Biochemist: The target is a DUF1870 domain-containing protein from Enterobacterales: MNNFELKQLRKLLFLSPSEAAEEIGNVETRTWQRWEKGERAIPLDVISKIQMLALTRQERLSVEPDSNDYNYQYIELFDDFINVSGVKSIVKWRLAQSVAAQLLLERESEAWRMEEIIQDEG

The starting nanobody, numbered sequentially along its chain, is: QGQLVESGGGLVQPGGSLRLSCADAGDLRRVLTRAWYRQAPGKERELVARIFFNGLTDYADFVKGRFTISRDNAKSTLYLQMNSLKPEDTAMYYCARQTLEDWDRGRLYWGQGTRVTVSA

Folding the sequences together gives this model.
């Protein structure tokens, strides 16, 4: 994995450089940015973790739309994600956002998130 | 849910070789890392070698090219080929696995271990 690929996988996972540095790298943001610029070699555990997260994203995109496992909502605030899911993880929150954003585009997915989409704005 | 079972330990002379095996009946699809650790009497467990899901490997400095970690995914088996064994390699050797979630929490799932003794 090279520095370009690291940057694009981070973006695909909806992680900011600071979030990726903390959650994946266990380093300061500046160190993560140096990896993305090609100024330092990317550690093997970092490479492996971000690749596993990208594969997890791909697996979630393959879930059938009508299953209970498929009801991904785009949840803007981390605190709301915790309240809905019971999961306190920045990485899982951002992964859920990334999956939801993709599914919205592919399926016109308002039907998949009916309770969040059906609001009376009149 | 599957148990880790180590085998292949034993008594060997300095300079000898052993091959450790670890059978894992668990679902390996979510496993980020599989590893060998060792623990000498009175010491803490220490990493010997690990292999990531993507095939990348990492070794402790004391290995110095003497050991090789490998896997057979079809048999769900992890191996440690140990060459040029020294008396200081005497320890209980443990197989471990770690999912992505376990890594976030710093947890490992352990086997029961296999004893390696290197003596003249």
């Amino acid at each position: 994995m090279n520095n370009f690929e690291l940057k694009q996988l981070r973006k695909l996972l909806f992680l900011s450089p600071s979030e990726a540095a903390e959650e994946i790298g266990n380093v300061e943001t500046r160190t993560w940015q140096r990896w993305e610029k090609g100024e330092r070699a990317i550690p093997l555990d970092v490479i492996s973790k971000i690749q596993m997260l990208a594969l997890t994203r791909q697996e979630r995109l393959s879930v059938e739309p009508d299953s209970n496992d498929y009801n991904y909502q785009y949840i803007e605030l981390f605190d709301d994600f915790i309240n809905v899911s019971g999961v306190k993880s920045i990485v899982k929150w951002r992964l859920a956002q990334s999956v939801a954003a993709q599914l919205l585009l592919e399926r016109e997915s308002e039907a998949w998130r009916m309770e969040e989409i059906i609001q009376d704005e009149g | 849910q599957g148990q880790l079972v180590e085998s292949g330990g034993g008594l060997v002379q300095p300079g000898g070789s052993l091959r450790l095996s670890c059978a894992d009946a668990g679902d390996l699809r979510r496993v980020l890392t599989r590893a060998w650790y060792r623990q000498a009497p009175g010491k803490e467990r220490e990493l010997v070698a690990r292999i990531f899901f993507n095939g990348l490997t990492d070794y402790a400095d004391f290995v110095k090219g003497r050991f090789t970690i490998s896997r057979d995914n079809a048999k769900s088996t992890l191996y440690l080929q140990m060459n040029s064994l020294k008396p200081e390699d005497t320890a209980m050797y443990y197989c471990a696995r770690q999912t992505l979630e376990d890594w976030d929490r710093g947890r490992l799932y352990w086997g029961q271990g296999t004893r390696v003794t290197v003596s003249a």

Structural biologist: All the structures and outcomes we discuss come from a prediction model rather than measurement, so real binding may differ.

Biochemist: What does F52N, in the binder's CDR2, do?

Structural biologist: It is predicted to impair binding. The phenylalanine lies against L44, D45 and S48 on a target helix, and with asparagine the model cannot place the binder reliably. A small polar amide probably cannot replace the ring's broad nonpolar surface. The starting design remains the baseline.

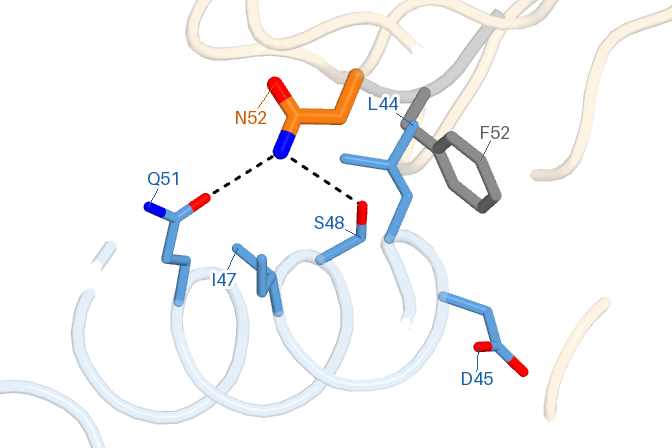
Binder substitution F52N beside target L44, D45, I47, S48 and Q51, with the old side chain in gray, the new one in orange and target residues in blue. Throughout, dashed lines are the polar contacts of just the one model drawn; the text follows the consensus of the predictions, so the two can differ.

Biochemist: And T99D, in CDR3?

Structural biologist: That is predicted to be neutral. Neither threonine nor aspartate keeps a consistent contact with the target. Binder N54 loses its hydrogen bond to target S48, apparently at little cost, and the baseline keeps T99.

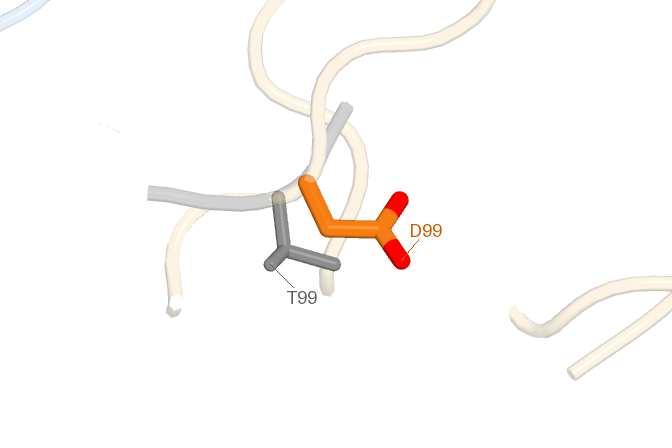
Binder substitution T99D, with no target residue near enough to be drawn.

Biochemist: What about R30G/T57I, which changes CDR1 and CDR2 together?

Structural biologist: Predicted binding is stronger, and this variant becomes the baseline. The arginine has no stable partner on the target, while the glycine just grazes target M52. Binder position 57 only brushes target L44, as threonine or isoleucine. Such faint contacts don't explain the gain, and neither substitution can be credited alone.

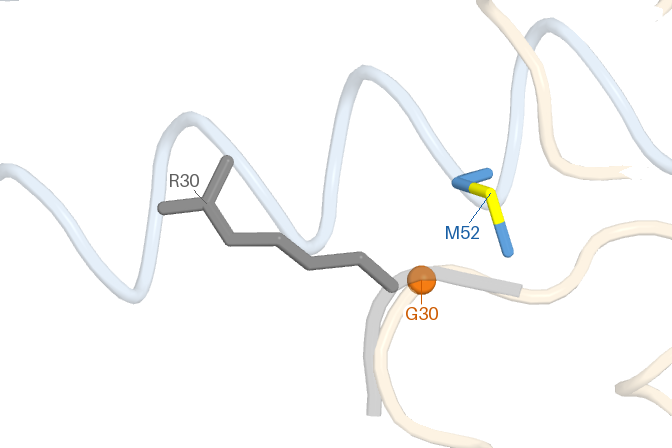
Binder substitution R30G near target M52.

Biochemist: How does F53W, in CDR2, compare with that baseline?

Structural biologist: By the model, it is far less likely to bind. Binder F53 nestles among target S48, Q51, M52 and L55, whereas the tryptophan variant has no dependable binding position. The larger double ring may not fit that space, so F53 stays.

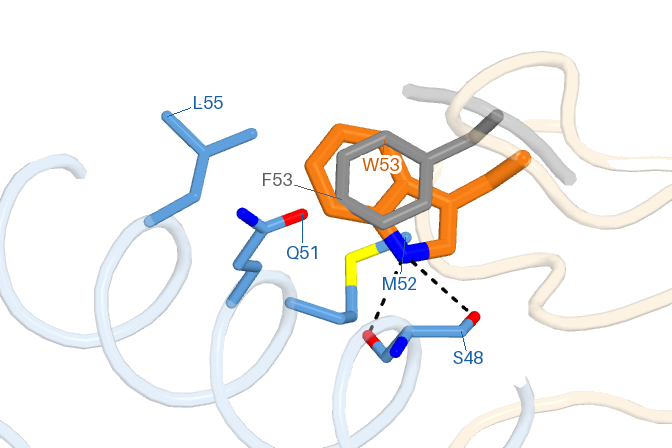
Binder substitution F53W with target S48, Q51, M52 and L55.

Biochemist: What happens with G30W, in CDR1?

Structural biologist: The modelled interface improves. Where glycine hardly reaches target M52, tryptophan rests against target L55, T56 and E59. Its large ring likely helps by covering helix surface that glycine leaves exposed. W30 joins I57 in the baseline.

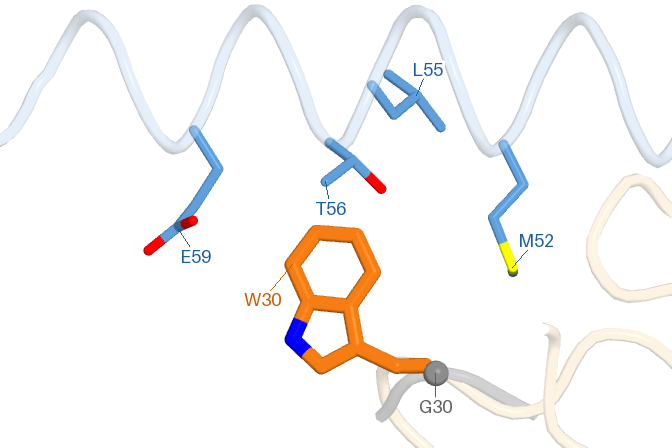
Binder substitution G30W with target M52, L55, T56 and E59.

Biochemist: Take D58E, in CDR2. How does it fare?

Structural biologist: Predicted binding is about the same. Glutamate keeps the charge and adds one methylene, turning a glancing touch on target L44 into fuller contact. That seems too little to matter, and the baseline retains D58.

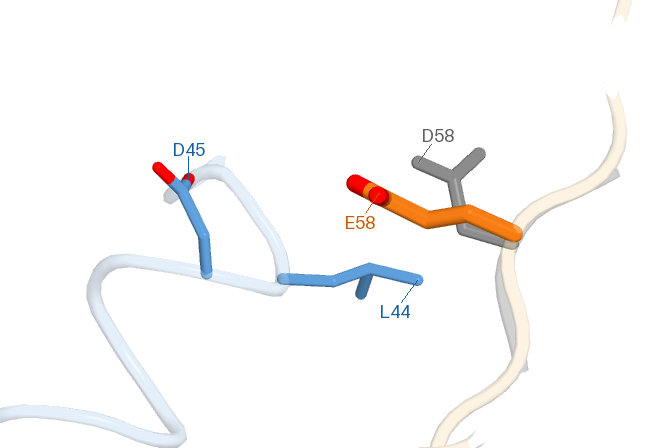
Binder substitution D58E near target L44 and D45.

Biochemist: And L32F, in CDR1?

Structural biologist: It is predicted to be beneficial. Both side chains meet target S48, K49 and M52, so the ring may simply fill the same space better. The surroundings adjust too: binder W30, N54 and L100 gain packing against target M52, S48 and K49, respectively, while binder W103 leaves target I24 and K49. F32 is carried forward.

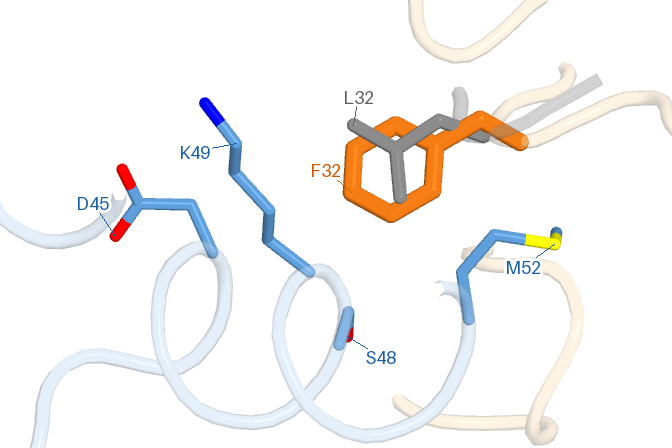
Binder substitution L32F with target D45, S48, K49 and M52.

Biochemist: What does the model make of L56I, in CDR2?

Structural biologist: Predicted binding is much weaker. Leucine spans target L44 and I47, but isoleucine reaches only L44, and binder N54 no longer presses against target S48. The two side chains are equal in size and similarly hydrophobic, which points to shape: isoleucine branches closer to the backbone. L56 stays.

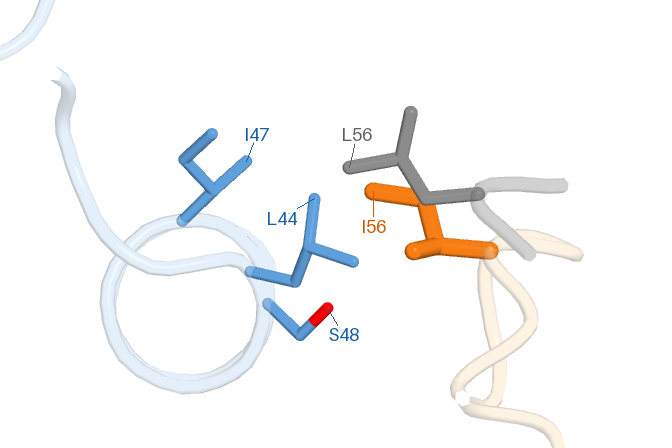
Binder substitution L56I with target L44, I47 and S48.

Biochemist: How about F53Y/D104P, across CDR2 and CDR3?

Structural biologist: The pair is predicted to be strongly deleterious. Tyrosine keeps the contacts with target S48, Q51 and M52 and adds hydrogen bonds to the backbone of the latter two, but loses L55. Proline removes the salt bridge from binder D104 to target K49, and binder W30 comes away from target M52. The new hydrogen bonds apparently don't compensate, though the blame can't be divided between the substitutions. Neither is kept.

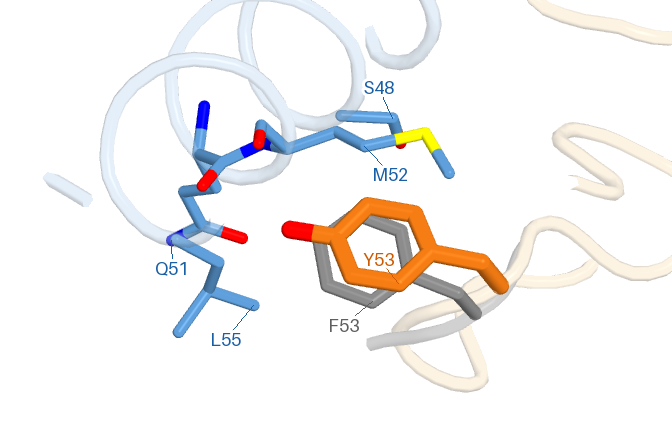
Binder substitution F53Y with target S48, Q51, M52 and L55.

Biochemist: And N54Y/L100I, in the same two loops?

Structural biologist: The modelled interface deteriorates, and the binder shifts on the target. Asparagine's hydrogen bonds to target S48 and Q51 give way to a tyrosine lying against I47 and Q51. Binder position 100 moves from target K49, M52 and L53 to L55 and T56. In CDR1, W30 trades target M52 and T56 for Q58 and S62, and F32 trades target K49 for Q51. The lost hydrogen bonds may help hold the binder in register, but either substitution could cause the shift. The baseline stands.

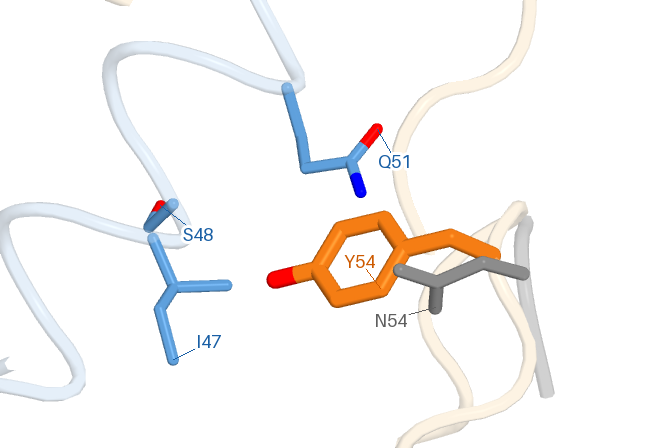
Binder substitution N54Y with target I47, S48 and Q51, the old binder laid onto the new pose.

Biochemist: What is expected for F53N/W103R?

Structural biologist: That variant is much less likely to bind, by the model, which finds no convincing way to dock it. It gives up both the F53 ring, seated on target S48, Q51, M52 and L55, and the CDR3 tryptophan that leans on target D45. Losing so much aromatic surface is a plausible cause, although the two effects can't be separated. Both original residues remain.

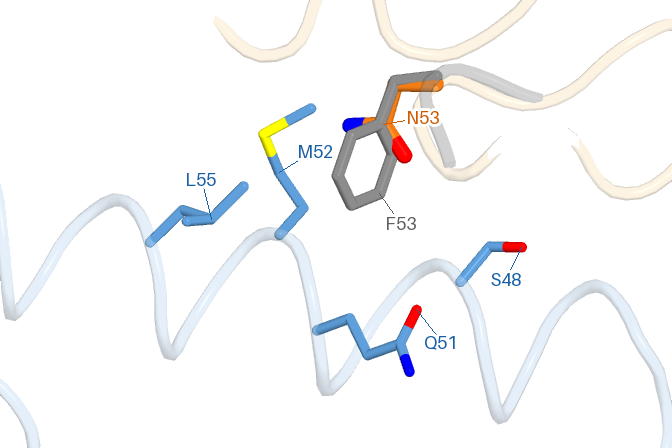
Binder substitution F53N with target S48, Q51, M52 and L55, the variant laid onto the earlier design's pose.

Biochemist: What about F52D, in CDR2?

Structural biologist: It is predicted to impair binding severely. Without the ring against target L44, D45 and S48, the binder's placement becomes uncertain, as it does with asparagine. Both results suggest a need for nonpolar bulk here, and aspartate may also be repelled by target D45. F52 is retained.

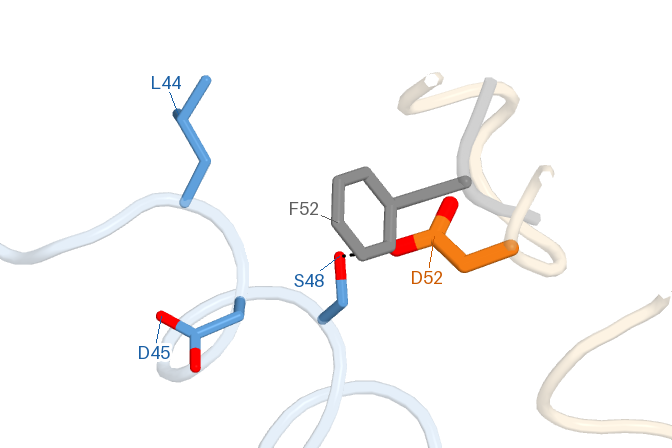
Binder substitution F52D with target L44, D45 and S48.

Biochemist: How does L100W, in CDR3, turn out?

Structural biologist: Predicted binding is weaker. Tryptophan still covers target M52 and L53 and adds a hydrogen bond to T56, but loses leucine's contact with K49. Binder W103 moves from target D45 to K92, binder N54 loses its packing on target S48, and the salt bridge from binder D104 to target K49 breaks. The extra bulk seems to unsettle its neighbours, so L100 stays.

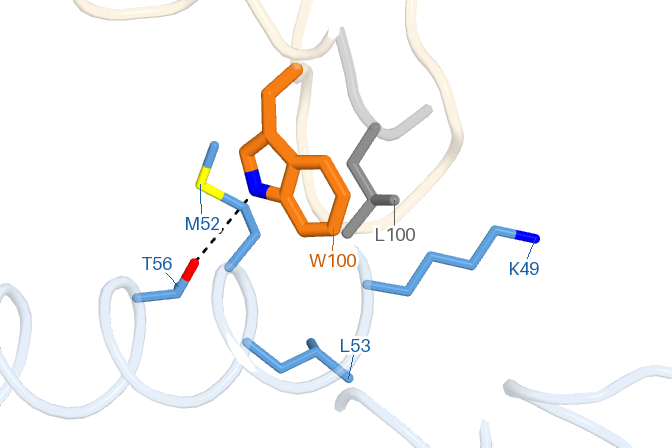
Binder substitution L100W with target K49, M52, L53 and T56.

Biochemist: And E101D, next door?

Structural biologist: The modelled interface deteriorates sharply. Glutamate forms a salt bridge with target K92, whereas the aspartate variant has only a backbone hydrogen bond there, presumably because the shorter side chain can't reach. Binder W103 gains target L53, but binder W30, N54 and L100 lose packing on target M52, S48 and K49, respectively. The baseline keeps E101.

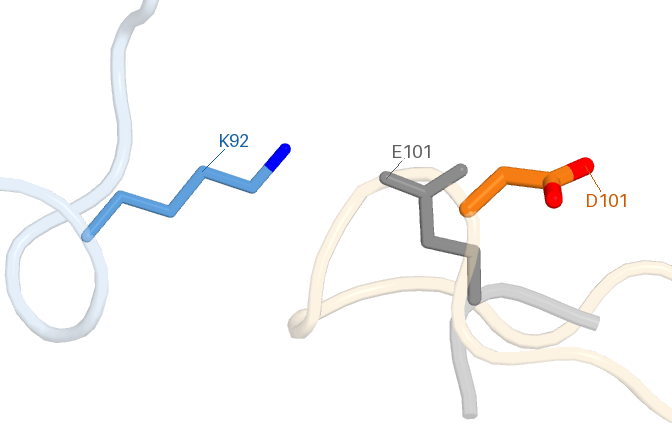
Binder substitution E101D with target K92.

Biochemist: What does V31L, in CDR1, do?

Structural biologist: It is predicted to be highly deleterious and is not kept. Valine and leucine both merely skim target M52, so their own contacts don't explain it. The neighbouring binder W30 does lose its contact with M52, which hints that leucine alters how the loop sits.

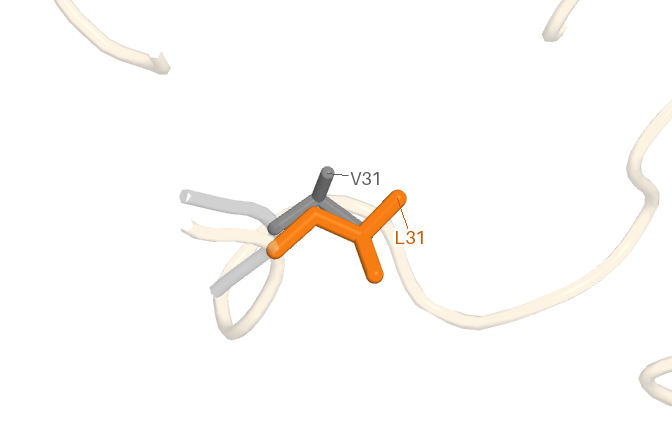
Binder substitution V31L, with no target residue near enough to be drawn.

Biochemist: Which variant ranks best overall?

Structural biologist: The one carrying R30W/L32F/T57I relative to the start. Its predicted binding is far stronger than the starting design's, and its interface is modelled with confidence. Its sequence is: QGQLVESGGGLVQPGGSLRLSCADAGDLRWVFTRAWYRQAPGKERELVARIFFNGLIDYADFVKGRFTISRDNAKSTLYLQMNSLKPEDTAMYYCARQTLEDWDRGRLYWGQGTRVTVSA

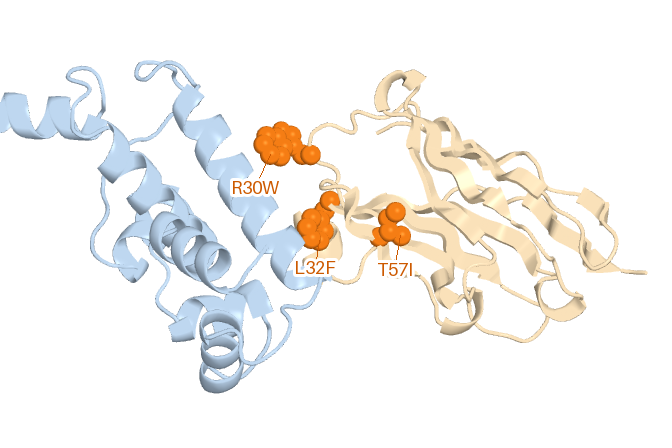
The whole final complex, with the target in pale blue, the binder in pale orange and side chains that differ from the start as orange spheres.

Biochemist: So what does this target want from a binder?

Structural biologist: The predictions favor a well-fitted hydrophobic cover over the target's helical surface from L44 to E59. Binder F52 and L56 take the end around target L44. Binder F32, F53 and L100 surround target M52, and binder W30 extends the cover to target T56 and E59. Polar contacts complete the interface: binder N54 hydrogen-bonds to target S48 and Q51, while binder R29, E101 and D104 form salt bridges with target E59, K92 and K49, respectively.

On the binder, the model favors large aromatic side chains at 30 and 32, phenylalanine at 52 and 53, leucine at 56 and 100, and an acid with glutamate's reach at 101. It disfavors small polar residues at 52 and tryptophan at 53 or 100. Keeping N54, W103 and D104 looks prudent, though their replacements appear only in paired substitutions. Avoid assuming that a similar side chain is a safe one, since L56I, E101D and V31L each greatly weaken predicted binding.